Sequence edits to a nanobody designed against a galactitol transporter IIB subunit

The target was the PTS system galactitol-specific transporter subunit IIB from Bacillota.

Target sequence: MKNKVVVATGTSHHKTEFAVDFIKDYCKKRKIDAEVKGVNVYEADFNALDPTVIVLIGPNNIKVNRPVVLGTAFVTKIGMEEVCEKIIGYLTK

Starting nanobody, numbered sequentially rather than by an antibody scheme: QVQLVESGGGLVQPGGSLRLSCVASGFTFELNDRIFMGWFRQAPGKEREGLSLIKGDEDGTTSYSDSVKGRFTISRDNAKNTVYLQMNSLKPEDTAVYYCVALDASLPDLPLYWGQGTQVTVSS

The two are predicted to dock like this:
Amino acid sequence: MKNKVVVATGTSHHKTEFAVDFIKDYCKKRKIDAEVKGVNVYEADFNALDPTVIVLIGPNNIKVNRPVVLGTAFVTKIGMEEVCEKIIGYLTK
Amino acid sequence: QVQLVESGGGLVQPGGSLRLSCVASGFTFELNDRIFMGWFRQAPGKEREGLSLIKGDEDGTTSYSDSVKGRFTISRDNAKNTVYLQMNSLKPEDTAVYYCVALDASLPDLPLYWGQGTQVTVSS
């Protein structure tokens, strides 16, 4: 089973990269083997991506039946660890 | 159109308490799970630091930075479109300008809307 985290954003490339890098580093520290990828929420094919969990930063254009976690913490830098634990919860069910 | 007006700042001795208030206008906070309100601060010569957020959902989900967890409490009064920051056990390092912020997570650029700030000074 692939542990795939898709960070779906309607925002700048820099904010997307920060969130992806933070989640990658957090998963490493927690010894969770996960693929973390940033995509544009308007252009992504979520069916083809087949994520385990989606981290949403921006408008909700997601039309697949997959878990969605709000990623606003990666913009404000308040509560990022709590959001990462929610993400890991979906990866380790 | 979004306006945030802070109040409650001032001079306080170490170990003291203050309660900040922020009245919002130009948007509806109540029962909107995409709206967050909260508090940042900026000490002289330092970058702005996020302290706490409260979500507009029915439960009023809260988040805190590690630097204030256990000492500061965010709360809201939806009827007044107001959020509060109760600050206890204040230390000199809490001296800063405190900003009320709002965030609409439905917007693609996730802009933070800022109040003008209120000064908090913790000194003997």
């Amino acid at each position: 089973m692939k542990n795939k985290v898709v960070v779906a954003t309607g925002t700048s490339h820099h904010k997307t990269e920060f969130a992806v890098d933070f989640i990658k580093d957090y998963c490493k520290k927690r010894k969770i083997d996960a693929e973390v990828k940033g995509v544009n929420v308007y252009e992504a094919d979520f069916n083809a991506l087949d994520p385990t969990v989606i981290v949403l930063i921006g408008p909700n254009n997601i039309k697949v039946n997959r878990p969605v976690v709000l990623g606003t913490a990666f913009v404000t830098k308040i509560g990022m660890e709590e959001v990462c634990e929610k993400i890991i919860g979906y990866l380790t069910k | 159109q979004v306006q945030l007006v802070e109040s409650g700042g001032g001079l306080v001795q170490p170990g003291g308490s203050l309660r900040l208030s922020c009245v919002a206008s130009g948007f509806t906070f109540e029962l909107n799970d995409r709206i967050f309100m909260g508090w940042f601060r900026q000490a002289p010569g330092k970058e702005r630091e996020g302290l706490s957020l409260i979500k507009g959902d029915e439960d009023g989900t809260t988040s805190y930075s590690d630097s204030v967890k256990g000492r500061f409490t965010i709360s809201r009064d939806n009827a007044k479109n107001t959020v509060y920051l109760q600050m206890n056990s204040l230390k000199p390092e809490d001296t800063a300008v405190y900003y009320c912020v709002a965030l609409d997570a439905s917007l693609p650029d996730l802009p933070l809307y800022w109040g003008q700030g209120t000064q908090v000074t913790v000194s003997s």

All structures and effects of edits were computed predictions, not measurements.

In trial 1, Asp33Pro in CDR1 was predicted to be tolerated. The aspartate had only grazed target Leu70, and the proline made no persistent contact, suggesting that this side chain contributed little. The starting design remained the reference, the running best against which each trial was compared.

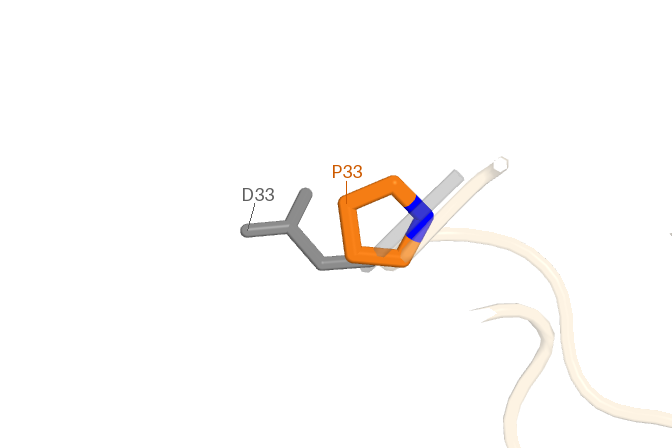
Asp33Pro, with the old side chain in gray and the new one in orange; target residues, blue in the close-ups, are too distant to appear here. Here and below, any dashes link polar atoms that lie close in one sampled model; the text follows the consensus of the predictions, so the two can differ.

In trial 2, Arg34Thr/Leu53Tyr/Ser106Phe was predicted to be severely damaging. In the reference, binder Arg34 had hydrogen-bonded to the backbone of target Gly58, Leu53 in CDR2 had rested against target Thr76 and Ile78, and Ser106 in CDR3 had brushed target Gly58 and Pro59. The variant could not be placed reliably on the target. The new aromatic rings may have crowded the interface, but no single edit could be blamed.

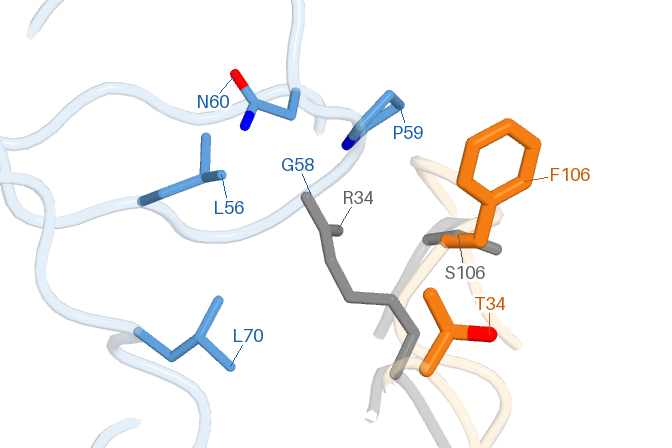
Ser106Phe and Arg34Thr laid onto the reference pose, with target Leu56, Gly58, Pro59, Asn60 and Leu70.

The variant of trial 3, Asp33Ile/Ser106Val/Pro108Thr, was predicted to bind far more weakly. Binder Pro108 had lain against target Pro59, whereas the other replaced residues were peripheral. No dependable binding mode emerged, so the new contacts were unknown. Removing the proline and adding β-branched residues may have reshaped CDR3.

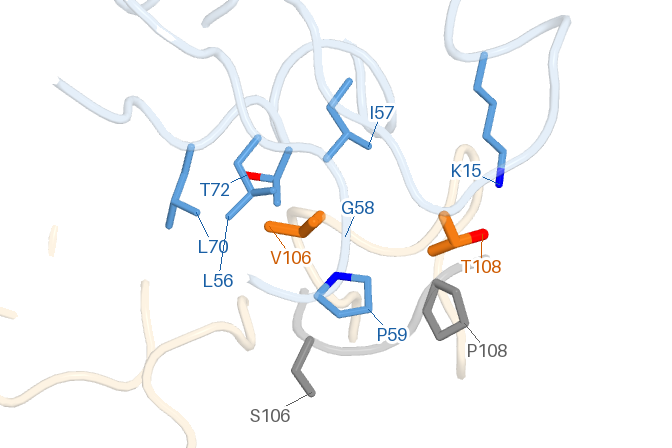
Pro108Thr and Ser106Val superimposed on the reference pose, near target residues including Lys15, Gly58 and Pro59.

Trial 4 combined Arg34Tyr/Leu53Tyr/Ser106Ile and was predicted to be strongly damaging. It again replaced the arginine that bonded to target Gly58, the leucine against target Thr76 and Ile78, and the small serine beside target Pro59, and the resulting pose was uncertain. Like trial 2, it added bulk at binder positions 53 and 106, although the loss of Arg34 was an equally possible cause. None of these triple edits was kept.

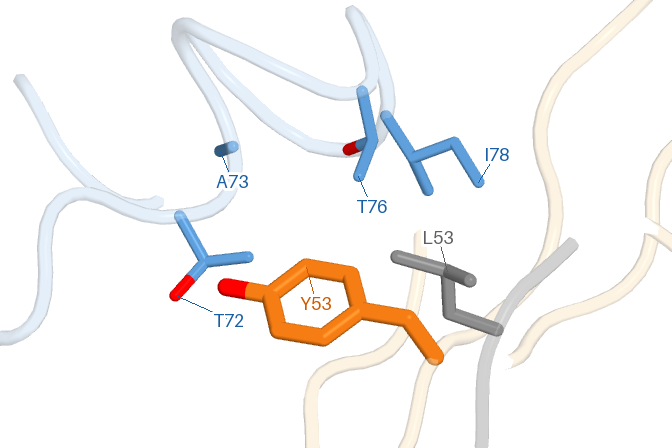
Leu53Tyr with target Thr72, Ala73, Thr76 and Ile78.

In trial 5, Asp109Leu in CDR3 was predicted to be damaging. Both residues formed a backbone hydrogen bond to target Lys15, so that contact did not explain the difference. An acidic side chain plausibly suited the neighborhood of the positively charged lysine better than a hydrophobic one.

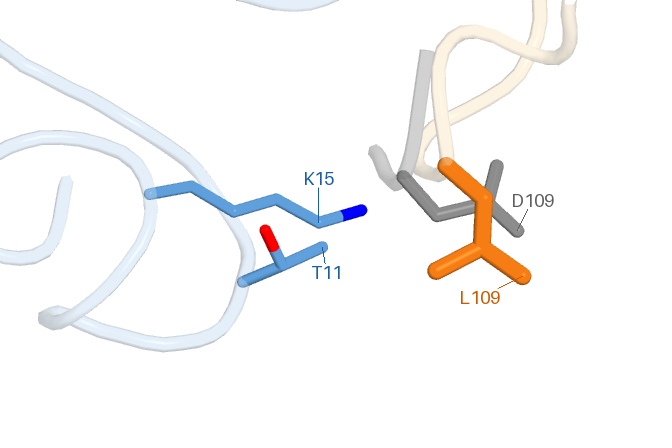
Asp109Leu with target Thr11 and Lys15.

With Asp109Ile, in trial 6, the nanobody was predicted to bind much more weakly. The model was too uncertain to show whether the backbone bond to target Lys15 survived. Isoleucine removed the same charge as leucine, and its branching close to the backbone may also have strained the loop. Asp109 was retained.

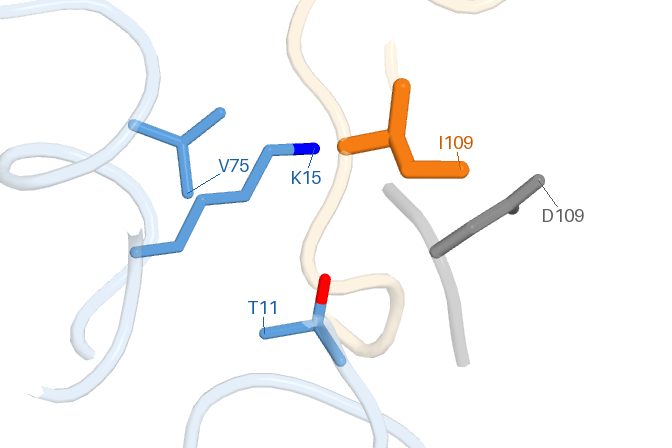
Asp109Ile laid onto the reference pose, with target Thr11, Lys15 and Val75.

Asp33Glu, in trial 7, was predicted to be neutral. The glutamate skimmed target Leu70 just as the aspartate had, so a longer side chain of the same charge found no new partner. The starting design was still the reference.

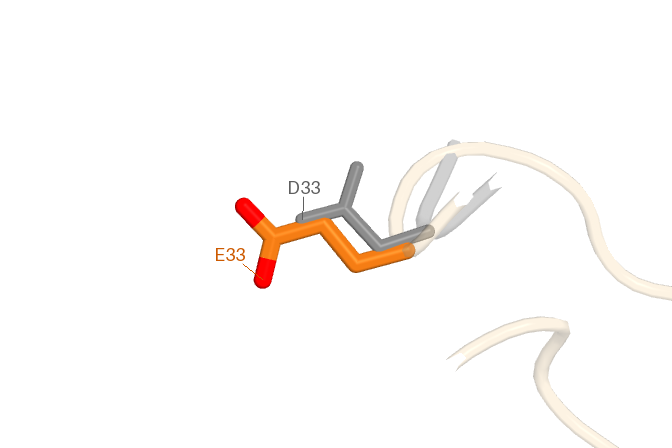
Asp33Glu, with no target residue near enough to be drawn.

In trial 8, Arg34Asn/Phe36Tyr/Ala105Val was predicted to be advantageous and became the reference. Binder residue 34 exchanged its hydrogen bond to the target Gly58 backbone for one to target Asn60, while Tyr36 kept the phenylalanine's packing against target Thr72. In CDR3, Ala105 had only lightly touched target Gly58, Pro59 and Thr72, whereas the valine packed against Asn60 and formed a backbone-to-backbone hydrogen bond with it. The unedited binder Asp109 also settled against target Gly10 and bonded to the backbones of Gly10 and Thr11. Engaging the target loop at Asn60 probably helped, although the contributions of the edits could not be separated here.

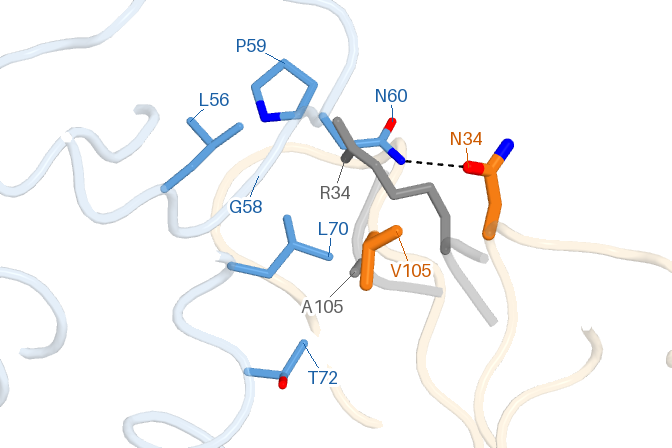
Ala105Val and Arg34Asn with target residues including Gly58, Pro59, Asn60 and Thr72.

Trial 9 introduced Ser106Gly, and this variant was predicted to bind more tightly. The serine had made glancing contact with target Pro59 and Asn60, and the glycine did so only with Pro59. The larger changes lay in CDR1, where the Asp33 backbone and Tyr36 gained hydrogen bonds to target Asn60, and Asn34 bonded to that residue's backbone. Binder Val105 meanwhile lost its contacts with Asn60, and binder Asp109 its bond to target Gly10. A smaller, more flexible residue may have let the target loop settle toward CDR1. The edit was carried forward.

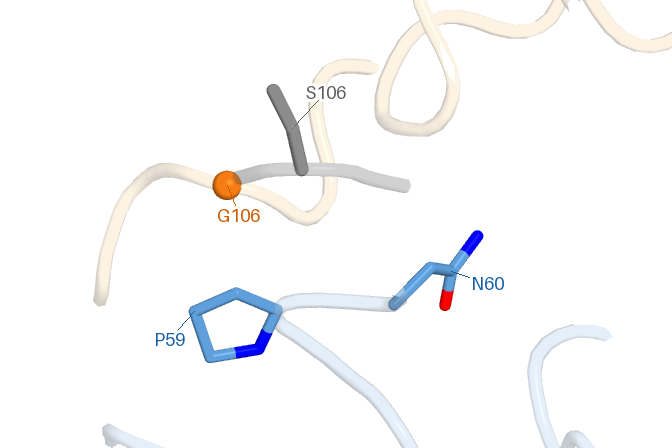
Ser106Gly with target Pro59 and Asn60.

In trial 10, Asp59Ser in CDR2 was predicted to be tolerated but was not adopted. Neither residue made lasting contact with the target. Binder Leu110 shifted from target Thr11 to Ile57, and binder Tyr36 lost a hydrogen bond that it made to target Thr72 in the reference, apparently at little net cost.

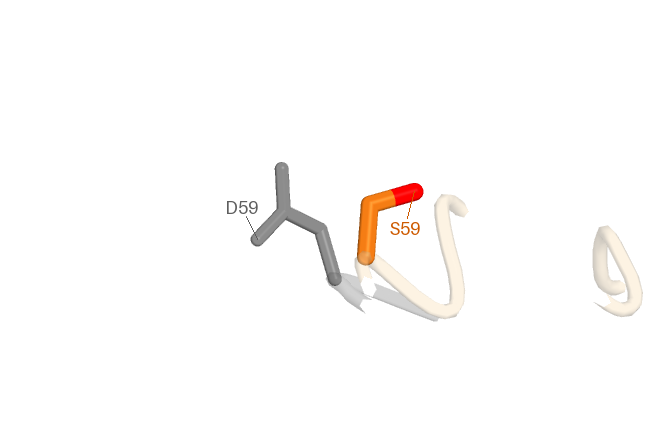
Asp59Ser, with no target residue within drawing distance.

Leu110Gln in CDR3, the edit of trial 11, was predicted to be damaging. The leucine had packed against target Thr11, whereas the glutamine lay against target Lys15 and Ile57. Elsewhere, binder Tyr36 lost its hydrogen bonds to target Asn60 and Thr72. Binder Asp33 and Leu103 gained packing on those same residues, respectively, and binder Asp66 no longer sat near the like charge of target Glu81, but these changes evidently did not compensate. The hydrophobic leucine, which was kept, may have seated the nanobody in a way that favored the tyrosine's bonds.

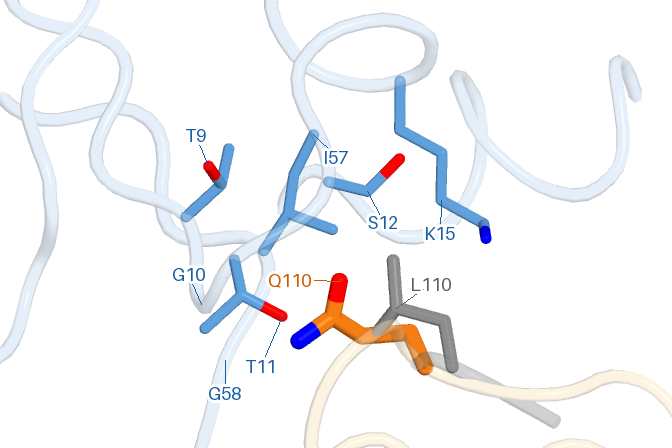
Leu110Gln with target residues including Thr11, Lys15 and Ile57.

In trial 12, Asn34Thr/Leu53Trp/Val105Trp was predicted to be highly damaging and was discarded. Binder Asn34 had bonded to the target Asn60 backbone, Leu53 had covered target Thr76 and Ile78, and Val105 had by then come to rest on target Gly58. The variant had no reliable pose. The tryptophans may have been too large for sites that accommodated aliphatic residues, though the loss of the asparagine could also have mattered.

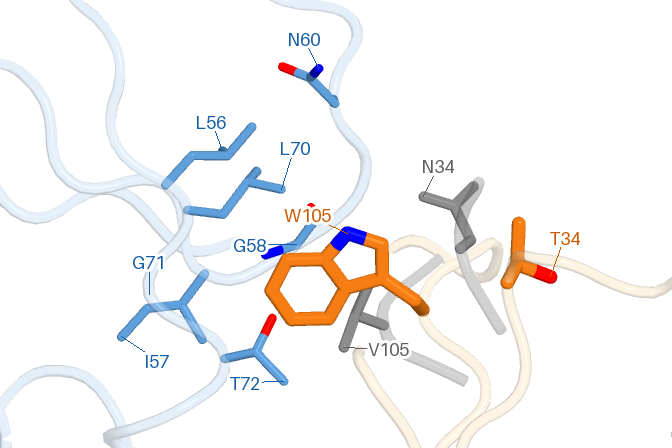
Val105Trp and Asn34Thr superimposed on the reference pose, near target residues including Gly58, Asn60, Leu70 and Thr72.

Trial 13 made the reversion Tyr36Phe, with which the nanobody was predicted to bind more weakly. The ring still packed against target Thr72, but the hydrogen bonds to target Asn60 and Thr72 disappeared. Binder Leu103 gained contact with Thr72, and binder Leu110 moved from target Thr11 to Ile57. This trial isolated the value of the hydroxyl, and Tyr36 stayed. Because losing the Thr72 bond had been tolerated in trial 10, the Asn60 bond was probably the more important.

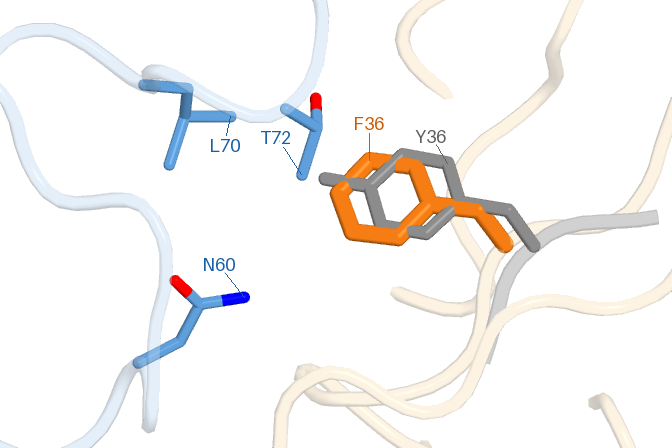
Tyr36Phe with target Asn60, Leu70 and Thr72.

In trial 14, Leu112Met in CDR3 was predicted to be advantageous and entered the reference. The leucine had made no consistent target contact, while the methionine just reached the helical target residues Val75 and Thr76. Its longer, flexible side chain may have extended the nonpolar edge of the interface, although so light a contact was only a partial explanation.

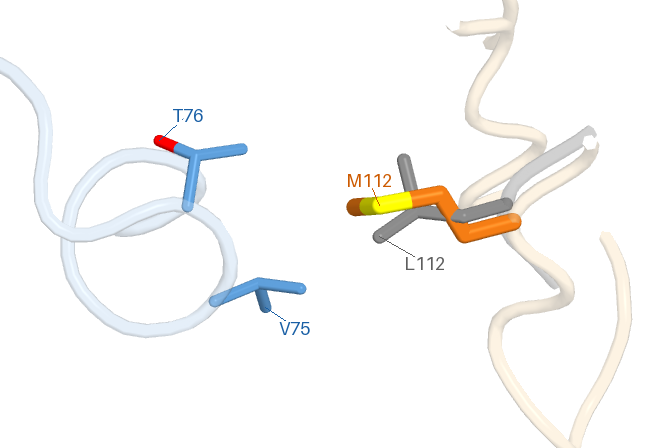
Leu112Met with target Val75 and Thr76.

The Phe29Leu/Asp33Pro/Glu58Arg variant of trial 15 was predicted to bind more tightly and became the reference. Binder positions 29 in CDR1 and 58 in CDR2 had no stable target contact before or after, and Pro33 preserved the aspartate's backbone hydrogen bond to target Asn60. Binder Asn34 gained packing against target Pro59, as did binder Lys55 against target Leu70, while binder Leu110 left target Thr11. Proline, neutral in trial 1, might have stiffened a loop that now engaged Asn60, but indirect effects of the other edits could not be excluded.

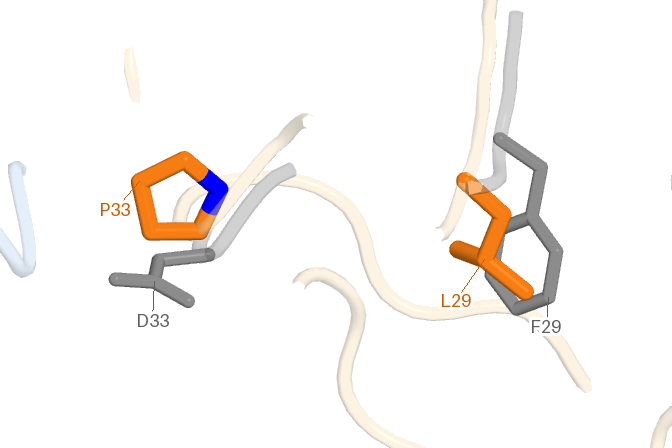
Asp33Pro and Phe29Leu, with no target residue close enough to be shown.

In trial 16, Lys55Gly in CDR2 was predicted to be tolerated, leaving the reference unchanged. The lysine's packing against target Leu70 was lost and the glycine supplied no replacement, while binder Asn34 gained a hydrogen bond to target Asn61. Either the Leu70 contact mattered little or the new bond offset its loss.

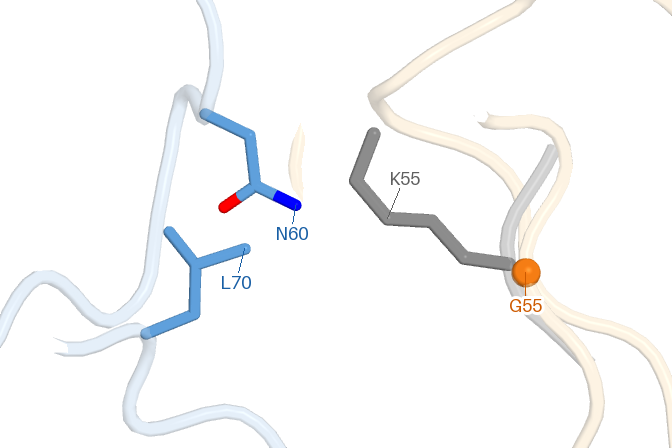
Lys55Gly with target Asn60 and Leu70.

The best design overall came from trial 15 and was predicted to bind far more tightly than the starting nanobody, with a confidently modelled interface. It carried Phe29Leu/Asp33Pro/Arg34Asn/Phe36Tyr/Glu58Arg/Ala105Val/Ser106Gly/Leu112Met.

Final sequence: QVQLVESGGGLVQPGGSLRLSCVASGFTLELNPNIYMGWFRQAPGKEREGLSLIKGDRDGTTSYSDSVKGRFTISRDNAKNTVYLQMNSLKPEDTAVYYCVALDVGLPDLPMYWGQGTQVTVSS

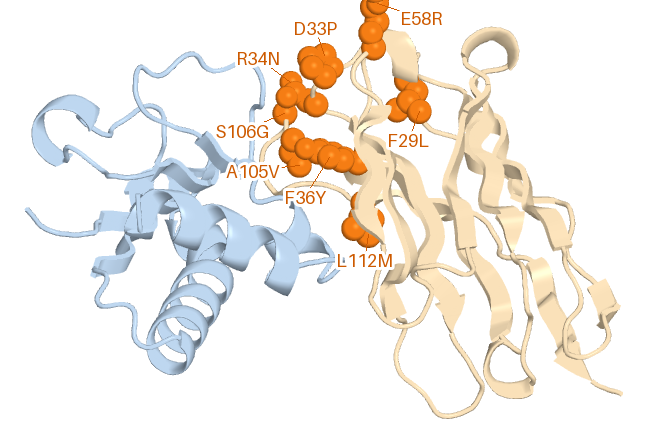
The final complex, with the target in pale blue, the binder in pale orange and side chains that differ from the start as orange spheres.

Taken together, the predictions favored a binder that met the target loop at Asn60 with hydrogen bonds, supplied by the backbone at position 33, an asparagine at 34 and a tyrosine at 36 whose ring also lay on target Thr72. In CDR3 they favored glycine over serine at 106, aspartate at 109, methionine at 112 and leucine at 110, which ended against target Lys15. Nonpolar binder residues provided further packing, with Val105 on target Gly58, Leu103 on target Val75, Phe40 on target Thr76, and Leu53 on target Thr76 and Ile78. Framework Lys69 kept a salt bridge with target Glu82, and framework Asp66 remained near the like charge of target Glu81, but neither was tested. The side chains at binder positions 33, 55 and 59 accepted the replacements tried. The predictions disfavored removing the Tyr36 hydroxyl, placing branched hydrophobic residues at 109 or putting polar glutamine at 110. They also disfavored combinations that enlarged 53, 105 or 106 while replacing residue 34 or Pro108, although the individual costs of those edits were not resolved.